# Side-chain substitutions in a minibinder against a DUF6036 domain-containing protein

The binder covered a mostly helical surface on a bacterial DUF6036 domain-containing protein. Leucines and a phenylalanine formed a nonpolar stretch there, with lysine, arginine and acidic side chains around it and a short loop to one side.

Target sequence: MPTITADRLIALLEQFVKTTGQPIDLLLVGALAMQCYGLRERYTNDVDGELTGPLQPLVTFLTDEGVPADLTQDISGWSIVAMPPGYRARATDLVSHPGLRIRLLEPVDFVIAKLRRGIELDLDDALYVVHRFEISRTAIEQAAASAIAASPQDTALFLFRKTVELFCRLLPESPA

Starting sequence of the 70-residue minibinder: MKDDRKLFRKLFRAIRSFQKYRTDDTFAEFLRELLEAREEAVDAGNDDLVEFAADMYADFVAFVRRDDDR

Computed backbone of the complex, before any changes:
Amino acid sequence: MPTITADRLIALLEQFVKTTGQPIDLLLVGALAMQCYGLRERYTNDVDGELTGPLQPLVTFLTDEGVPADLTQDISGWSIVAMPPGYRARATDLVSHPGLRIRLLEPVDFVIAKLRRGIELDLDDALYVVHRFEISRTAIEQAAASAIAASPQDTALFLFRKTVELFCRLLPESPA
Amino acid sequence: MKDDRKLFRKLFRAIRSFQKYRTDDTFAEFLRELLEAREEAVDAGNDDLVEFAADMYADFVAFVRRDDDR
């Protein structure tokens, strides 16, 4: 099964923009984002992200190149728990030129995104990012509270809050 | 500690299953894992973890009771 790297994705997106003339802005999440955060050996064969641009044409193009894609116009809407407000503004550029922008979530926002879905691989990804960027429990708790405050009232918020509490217990700490 | 890490991973899996499916079986599984965590914490003399597990158990029981009242 062919794997994909962030470099290959960038080349494919540049090719798409060049051949179609249709501009795109992609906010990467998932395993390709993990590669960009430093886990270069994070296996993946697909692309996940928030797309501004021609969704169906891009998905078709990537599929034809052997790269399945799970793209949305709003990753905050993937869950009842919203992303922390301002996550798009906090995102950083991997590529930024006319016709093509590729971005990454700020690391704390990425941890929140992983905890919203919360399968075991998401847990490992979130722990890696916390360690790599030295994210404090307080930063995670504040971002989670911000996400909850932006979310519709729902019983899912209780469960998300408890998921965050469990996650914070996995973090390395210095007992005082 | 290493035991705490494995224990919290089990709890994480169980809370996710309850969150996704919302059944009596997945709720009972999560509560069972919490009780096991508390027992292990008692055996290890880890008072902080005993309190954490007990508090979370109480929160979930209260949560289910409020949800049933709706």

All structures here were modelled, and every effect on binding is a computed estimate that no experiment has checked.

The binder's first and third helices supplied most of the contacts, lying across target F158, L159, K162 and L166. The first also reached the target's acidic E120 and D124. Each candidate carried one substitution and was compared with the incumbent, the best design up to that point.

## F8→V

F8→V left predicted affinity essentially unchanged. In the first helix, the smaller valine touched target L166, R169 and L170 just as phenylalanine had, suggesting that an aromatic ring was dispensable here. Binder R9 lost its salt bridge to target E120 at no evident cost. The starting design remained the incumbent.

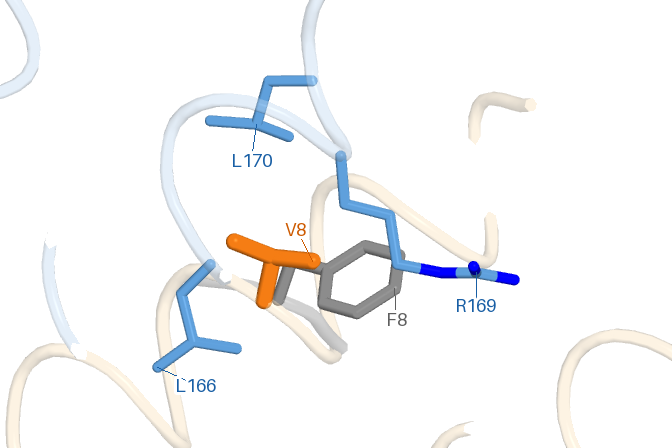
F8→V beside target L166, R169 and L170, with the old side chain in gray, the new one in orange and target residues in blue. Only one of the repeated predictions is pictured each time, with dashes for its possible hydrogen bonds; a bond that most other predictions lack is treated as absent in the text.

## D59→L

D59→L was predicted to diminish binding sharply. The aspartate, in the third helix, had rested against target F158 and K162 and formed a salt bridge with the lysine. Leucine cannot pair with that charge, a plausible cause, although the candidate had no reliable placement on the target to inspect. D59 was retained.

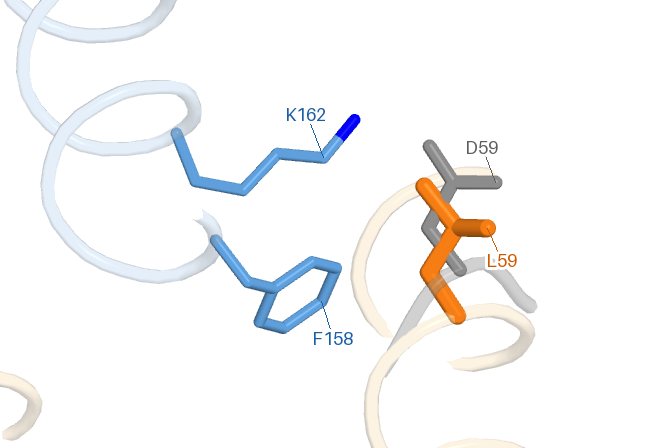
D59→L with target F158 and K162.

## D67→K

With D67→K, the modelled interaction stayed about as strong. Aspartate had only grazed target T155 from the end of the third helix, and lysine made no lasting contact, so this charge probably mattered little. Elsewhere, binder R16 lost its hydrogen bond to the backbone of target R117. The substitution was not kept.

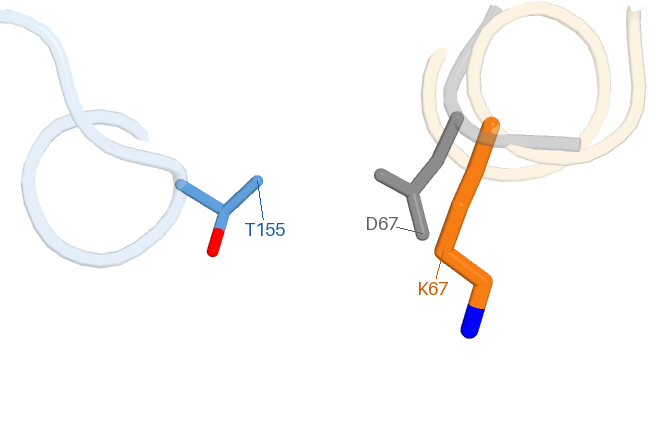
D67→K near target T155.

## M56→Q

Predicted affinity decreased with M56→Q. Methionine, in the third helix, had packed against target K162 and L166. Glutamine still touched K162 and hydrogen-bonded to it and to E165, but lost L166, while binder R9 lost contact with target L123. The new polar bonds apparently could not repay the lost nonpolar packing, and methionine stayed.

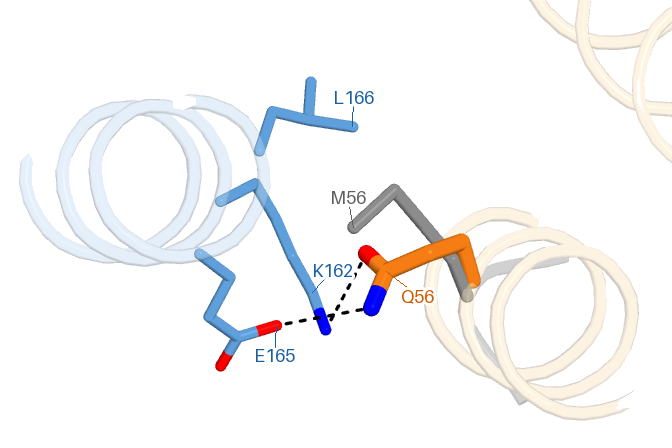
M56→Q among target K162, E165 and L166.

## F52→Y

F52→Y made little difference to predicted affinity. This third-helix ring had lain against target E165, L166 and R169, and tyrosine kept L166 and R169. Preserving that aromatic packing was probably enough, despite some reshuffled contacts along the first helix. The incumbent stood.

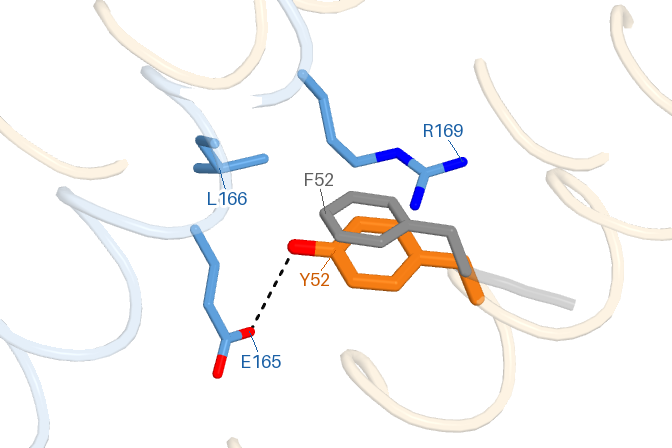
F52→Y with target E165, L166 and R169.

## D48→E

The modelled interaction held steady with D48→E. Aspartate, early in the third helix, had formed a salt bridge with target R169. The longer glutamate lost it and sat near the like-charged target E173. Those contacts looked less favorable, so the bridge may have contributed little. D48 stayed.

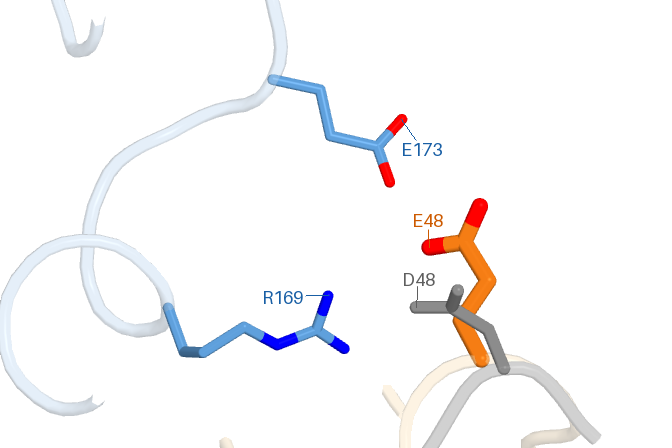
D48→E near target R169 and E173.

## M56→R

M56→R caused a large decrease in predicted affinity, and the complex could not be modelled with confidence. Arginine brought a positive charge where methionine had touched target L166 and the already positive K162. Together with the glutamine result, this suggested a need for a nonpolar side chain. The candidate was discarded.

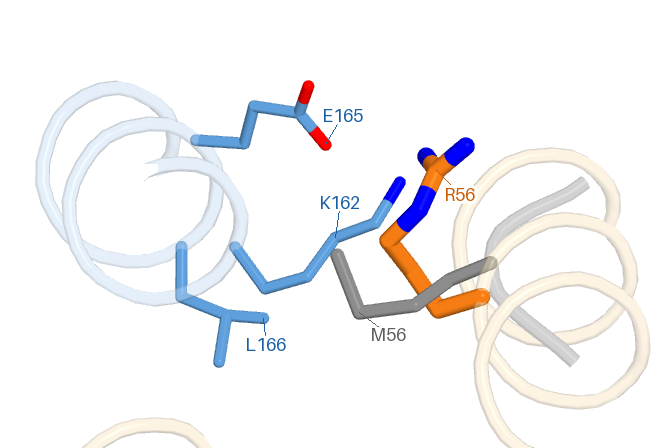
M56→R with target K162, E165 and L166.

## F52→P

The modelled interaction became far weaker with F52→P, and no dependable binding arrangement emerged. Proline removed the ring that had covered target E165, L166 and R169, and it also lacks the backbone NH that a helix needs for hydrogen bonding. Either loss could explain why it fared so differently from tyrosine. F52 was kept.

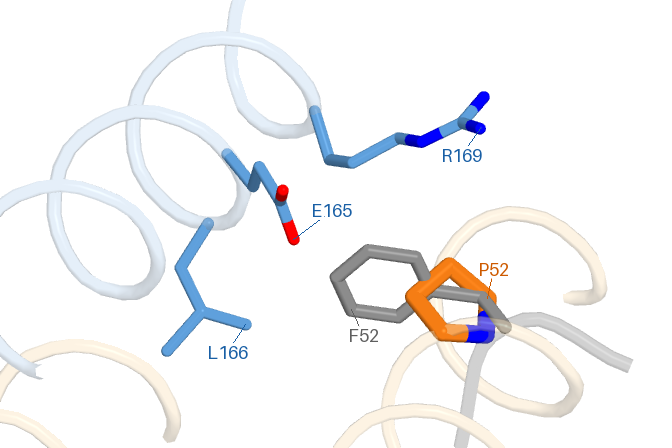
F52→P with target E165, L166 and R169.

## Q19→I

Q19→I was predicted to boost binding. Both side chains reached from the first helix to target L159, but isoleucine offered a wholly hydrocarbon surface, probably a better match for leucine than a polar amide.

Other contacts shifted too. Binder F30 met target L166, binder F63 reached L159, and binder R16 hydrogen-bonded to the backbone of G118. The gain came despite losing the links from binder R9 to target E120 and from binder R22 to target T155. This candidate became the incumbent.

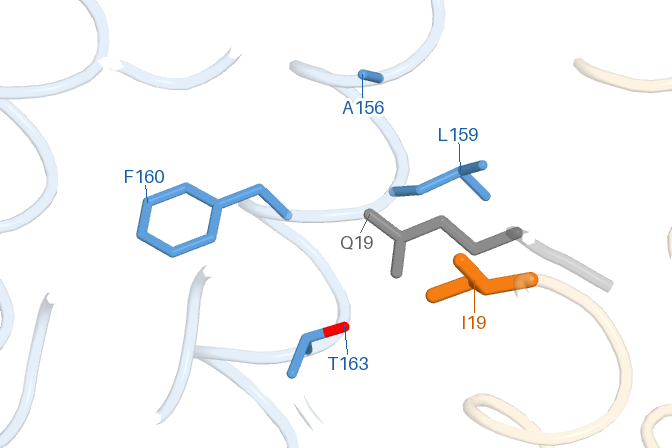
Q19→I with target A156, L159, F160 and T163.

## F60→Y

Adding a hydroxyl through F60→Y greatly decreased predicted affinity. Phenylalanine, in the third helix, had nestled against target F158, L159 and K162, whereas tyrosine merely brushed F158. Binder R16 also lost its contacts with target G118. The site may have been too tight or too nonpolar for the hydroxyl, which had been tolerated at binder position 52. The incumbent kept F60.

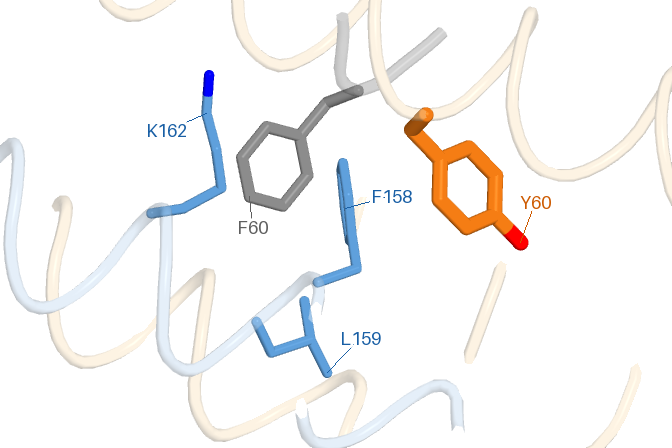
F60→Y against target F158, L159 and K162.

## F12→L

The modelled interaction got stronger with F12→L. In the incumbent's first helix, phenylalanine had touched target L115, L123, T163 and F167. Leucine kept L123 and T163, exchanging the others for L166 and L170.

Binder R9 regained its salt bridge with target E120, and binder R13 packed against that glutamate. Binder R16 settled against target R117 while giving up hydrogen bonds to G118 and T163. The smaller side chain may have let the helix sit more comfortably. Q19→I + F12→L became the incumbent.

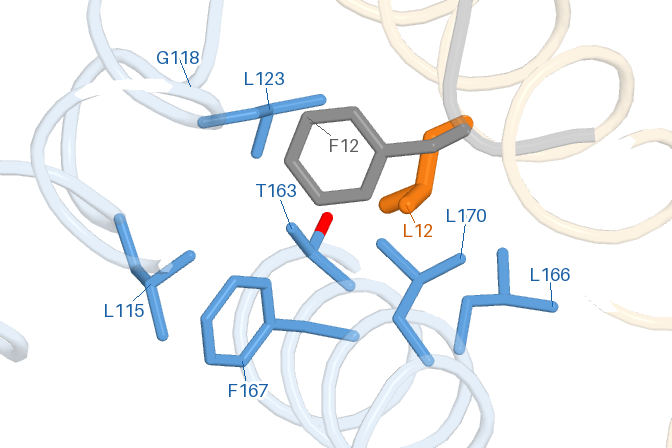
F12→L amid target L115, G118, L123, T163, L166, F167 and L170.

## R5→Q

R5→Q had no appreciable effect on predicted affinity. Near the start of the first helix, arginine had scarcely reached target L170, while glutamine packed against it and hydrogen-bonded to its backbone. A bond at this edge may have offered little over one with water, and binder R13 lost packing against target E120. R5 stayed.

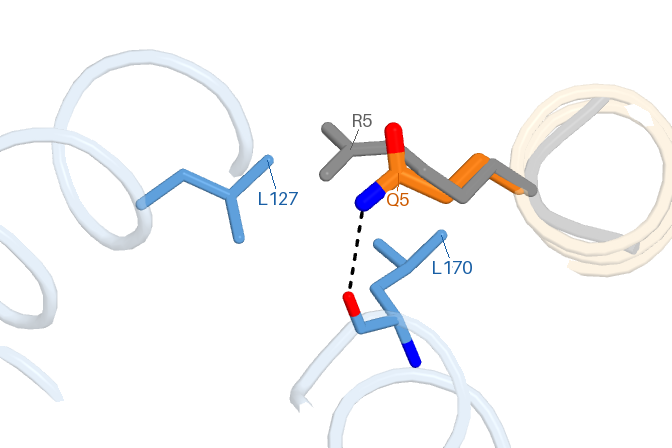
R5→Q near target L127 and L170.

## K20→E

Predicted affinity was much the same after K20→E. Neither side chain at this first-helix position held a contact with the target, which probably explained why reversing the charge was tolerated. The incumbent was unchanged.

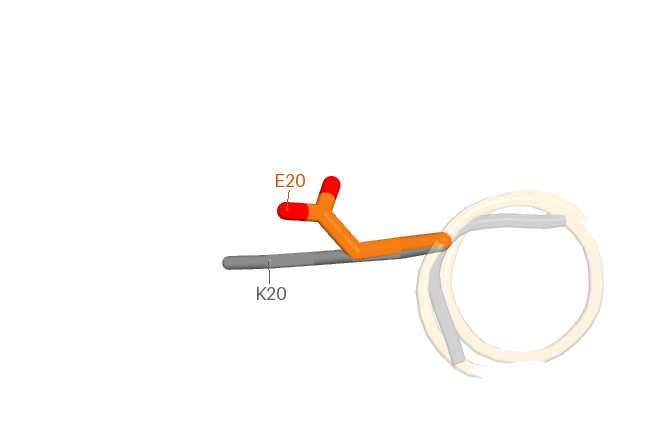
K20→E, with no target residue close enough to be drawn.

## R13→I

R13→I weakened the modelled interaction. Arginine had extended from the first helix to pack against target E120 and form a salt bridge with it. The short, uncharged isoleucine hardly reached that glutamate. Binder R16 recovered hydrogen bonds to target G118 and T163, but these apparently did not make up for the lost charge pair. R13 was retained.

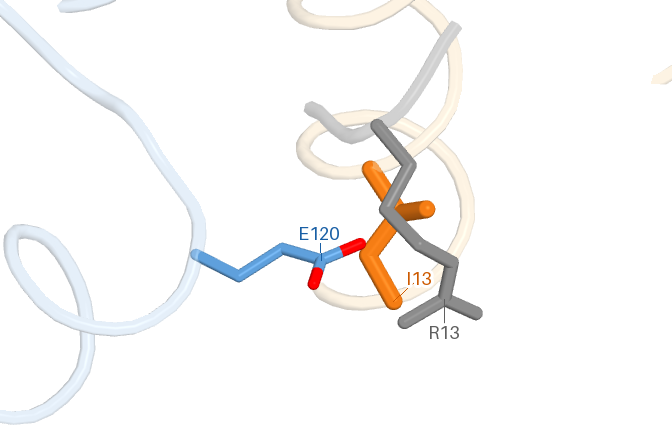
R13→I beside target E120.

## S17→R

S17→R was predicted to diminish binding, although neither side chain at this first-helix position made a persistent target contact. The losses lay elsewhere: binder R9's salt bridge to target E120, binder R13's packing against E120, and binder R16's hydrogen bond to the R117 backbone. The contacts did not reveal how the substitution caused this. Serine stayed.

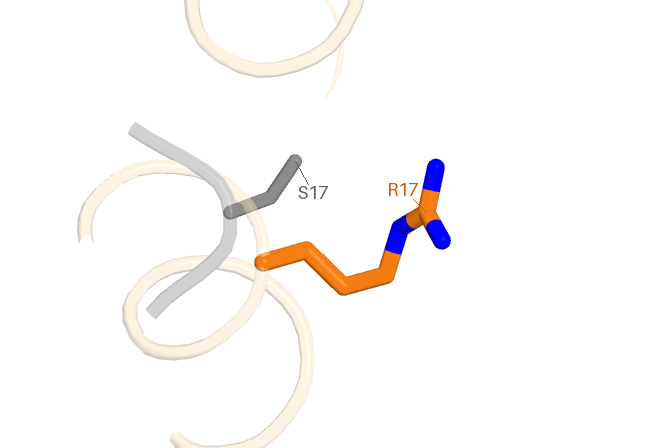
S17→R, with no target residue near enough to be shown.

## R66→A

R66→A left the modelled interaction at about the same strength. Late in the third helix, neither arginine nor alanine engaged the target steadily, so shortening the side chain probably removed nothing the interface used. It was not carried forward.

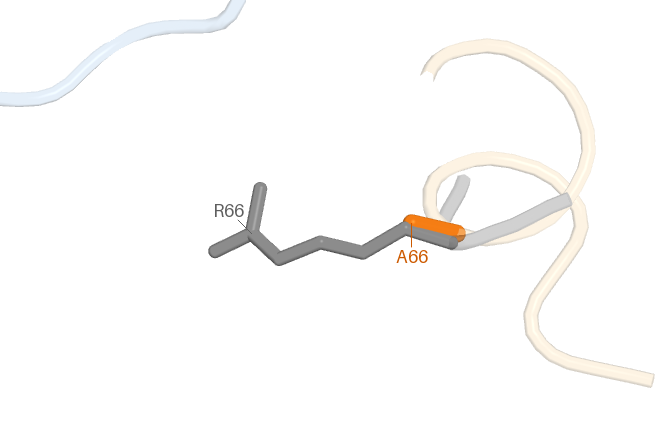
R66→A, with no target residue within drawing range.

## The resulting design

The best design was Q19→I + F12→L. Its predicted affinity was far higher than that of the starting design, and its interface was modelled with confidence.

Final sequence: MKDDRKLFRKLLRAIRSFIKYRTDDTFAEFLRELLEAREEAVDAGNDDLVEFAADMYADFVAFVRRDDDR

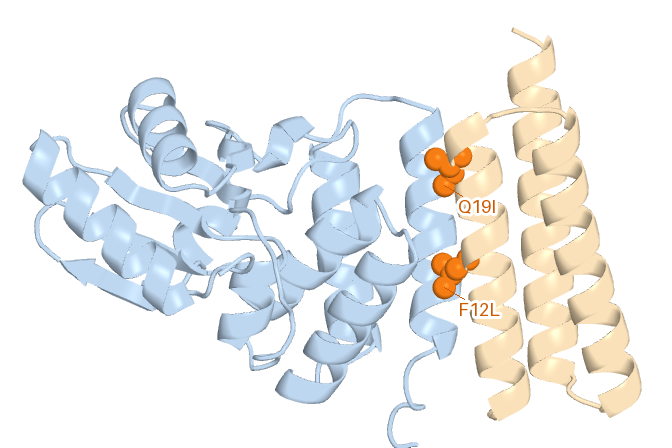
The whole final complex, with the target in pale blue, the binder in pale orange and the substituted side chains as orange spheres.

## What the predictions favored on this surface

The predictions favored well-fitted nonpolar side chains over the target's leucines: binder I19 against L159, L12 against L123, L166 and L170, and M56 against L166. Binder position 60 preferred phenylalanine to tyrosine, whereas position 52 accepted either and position 8 tolerated valine. Binder L11, I15, F18, F30 and F63 also packed here but were never varied.

Around that core, the models favored an acidic binder residue at 59 facing target K162 and arginine at 13 facing target E120. Binder positions 5, 20, 48, 66 and 67 were indifferent to the substitutions tried.

The changes to avoid, by these predictions, were polar or charged replacements for binder M56, a hydroxyl on F60, proline at 52, nonpolar replacements for D59 or R13, and arginine at 17. New hydrogen bonds alone did not bring higher predicted affinity; both gains came from aliphatic side chains set against the target's leucines.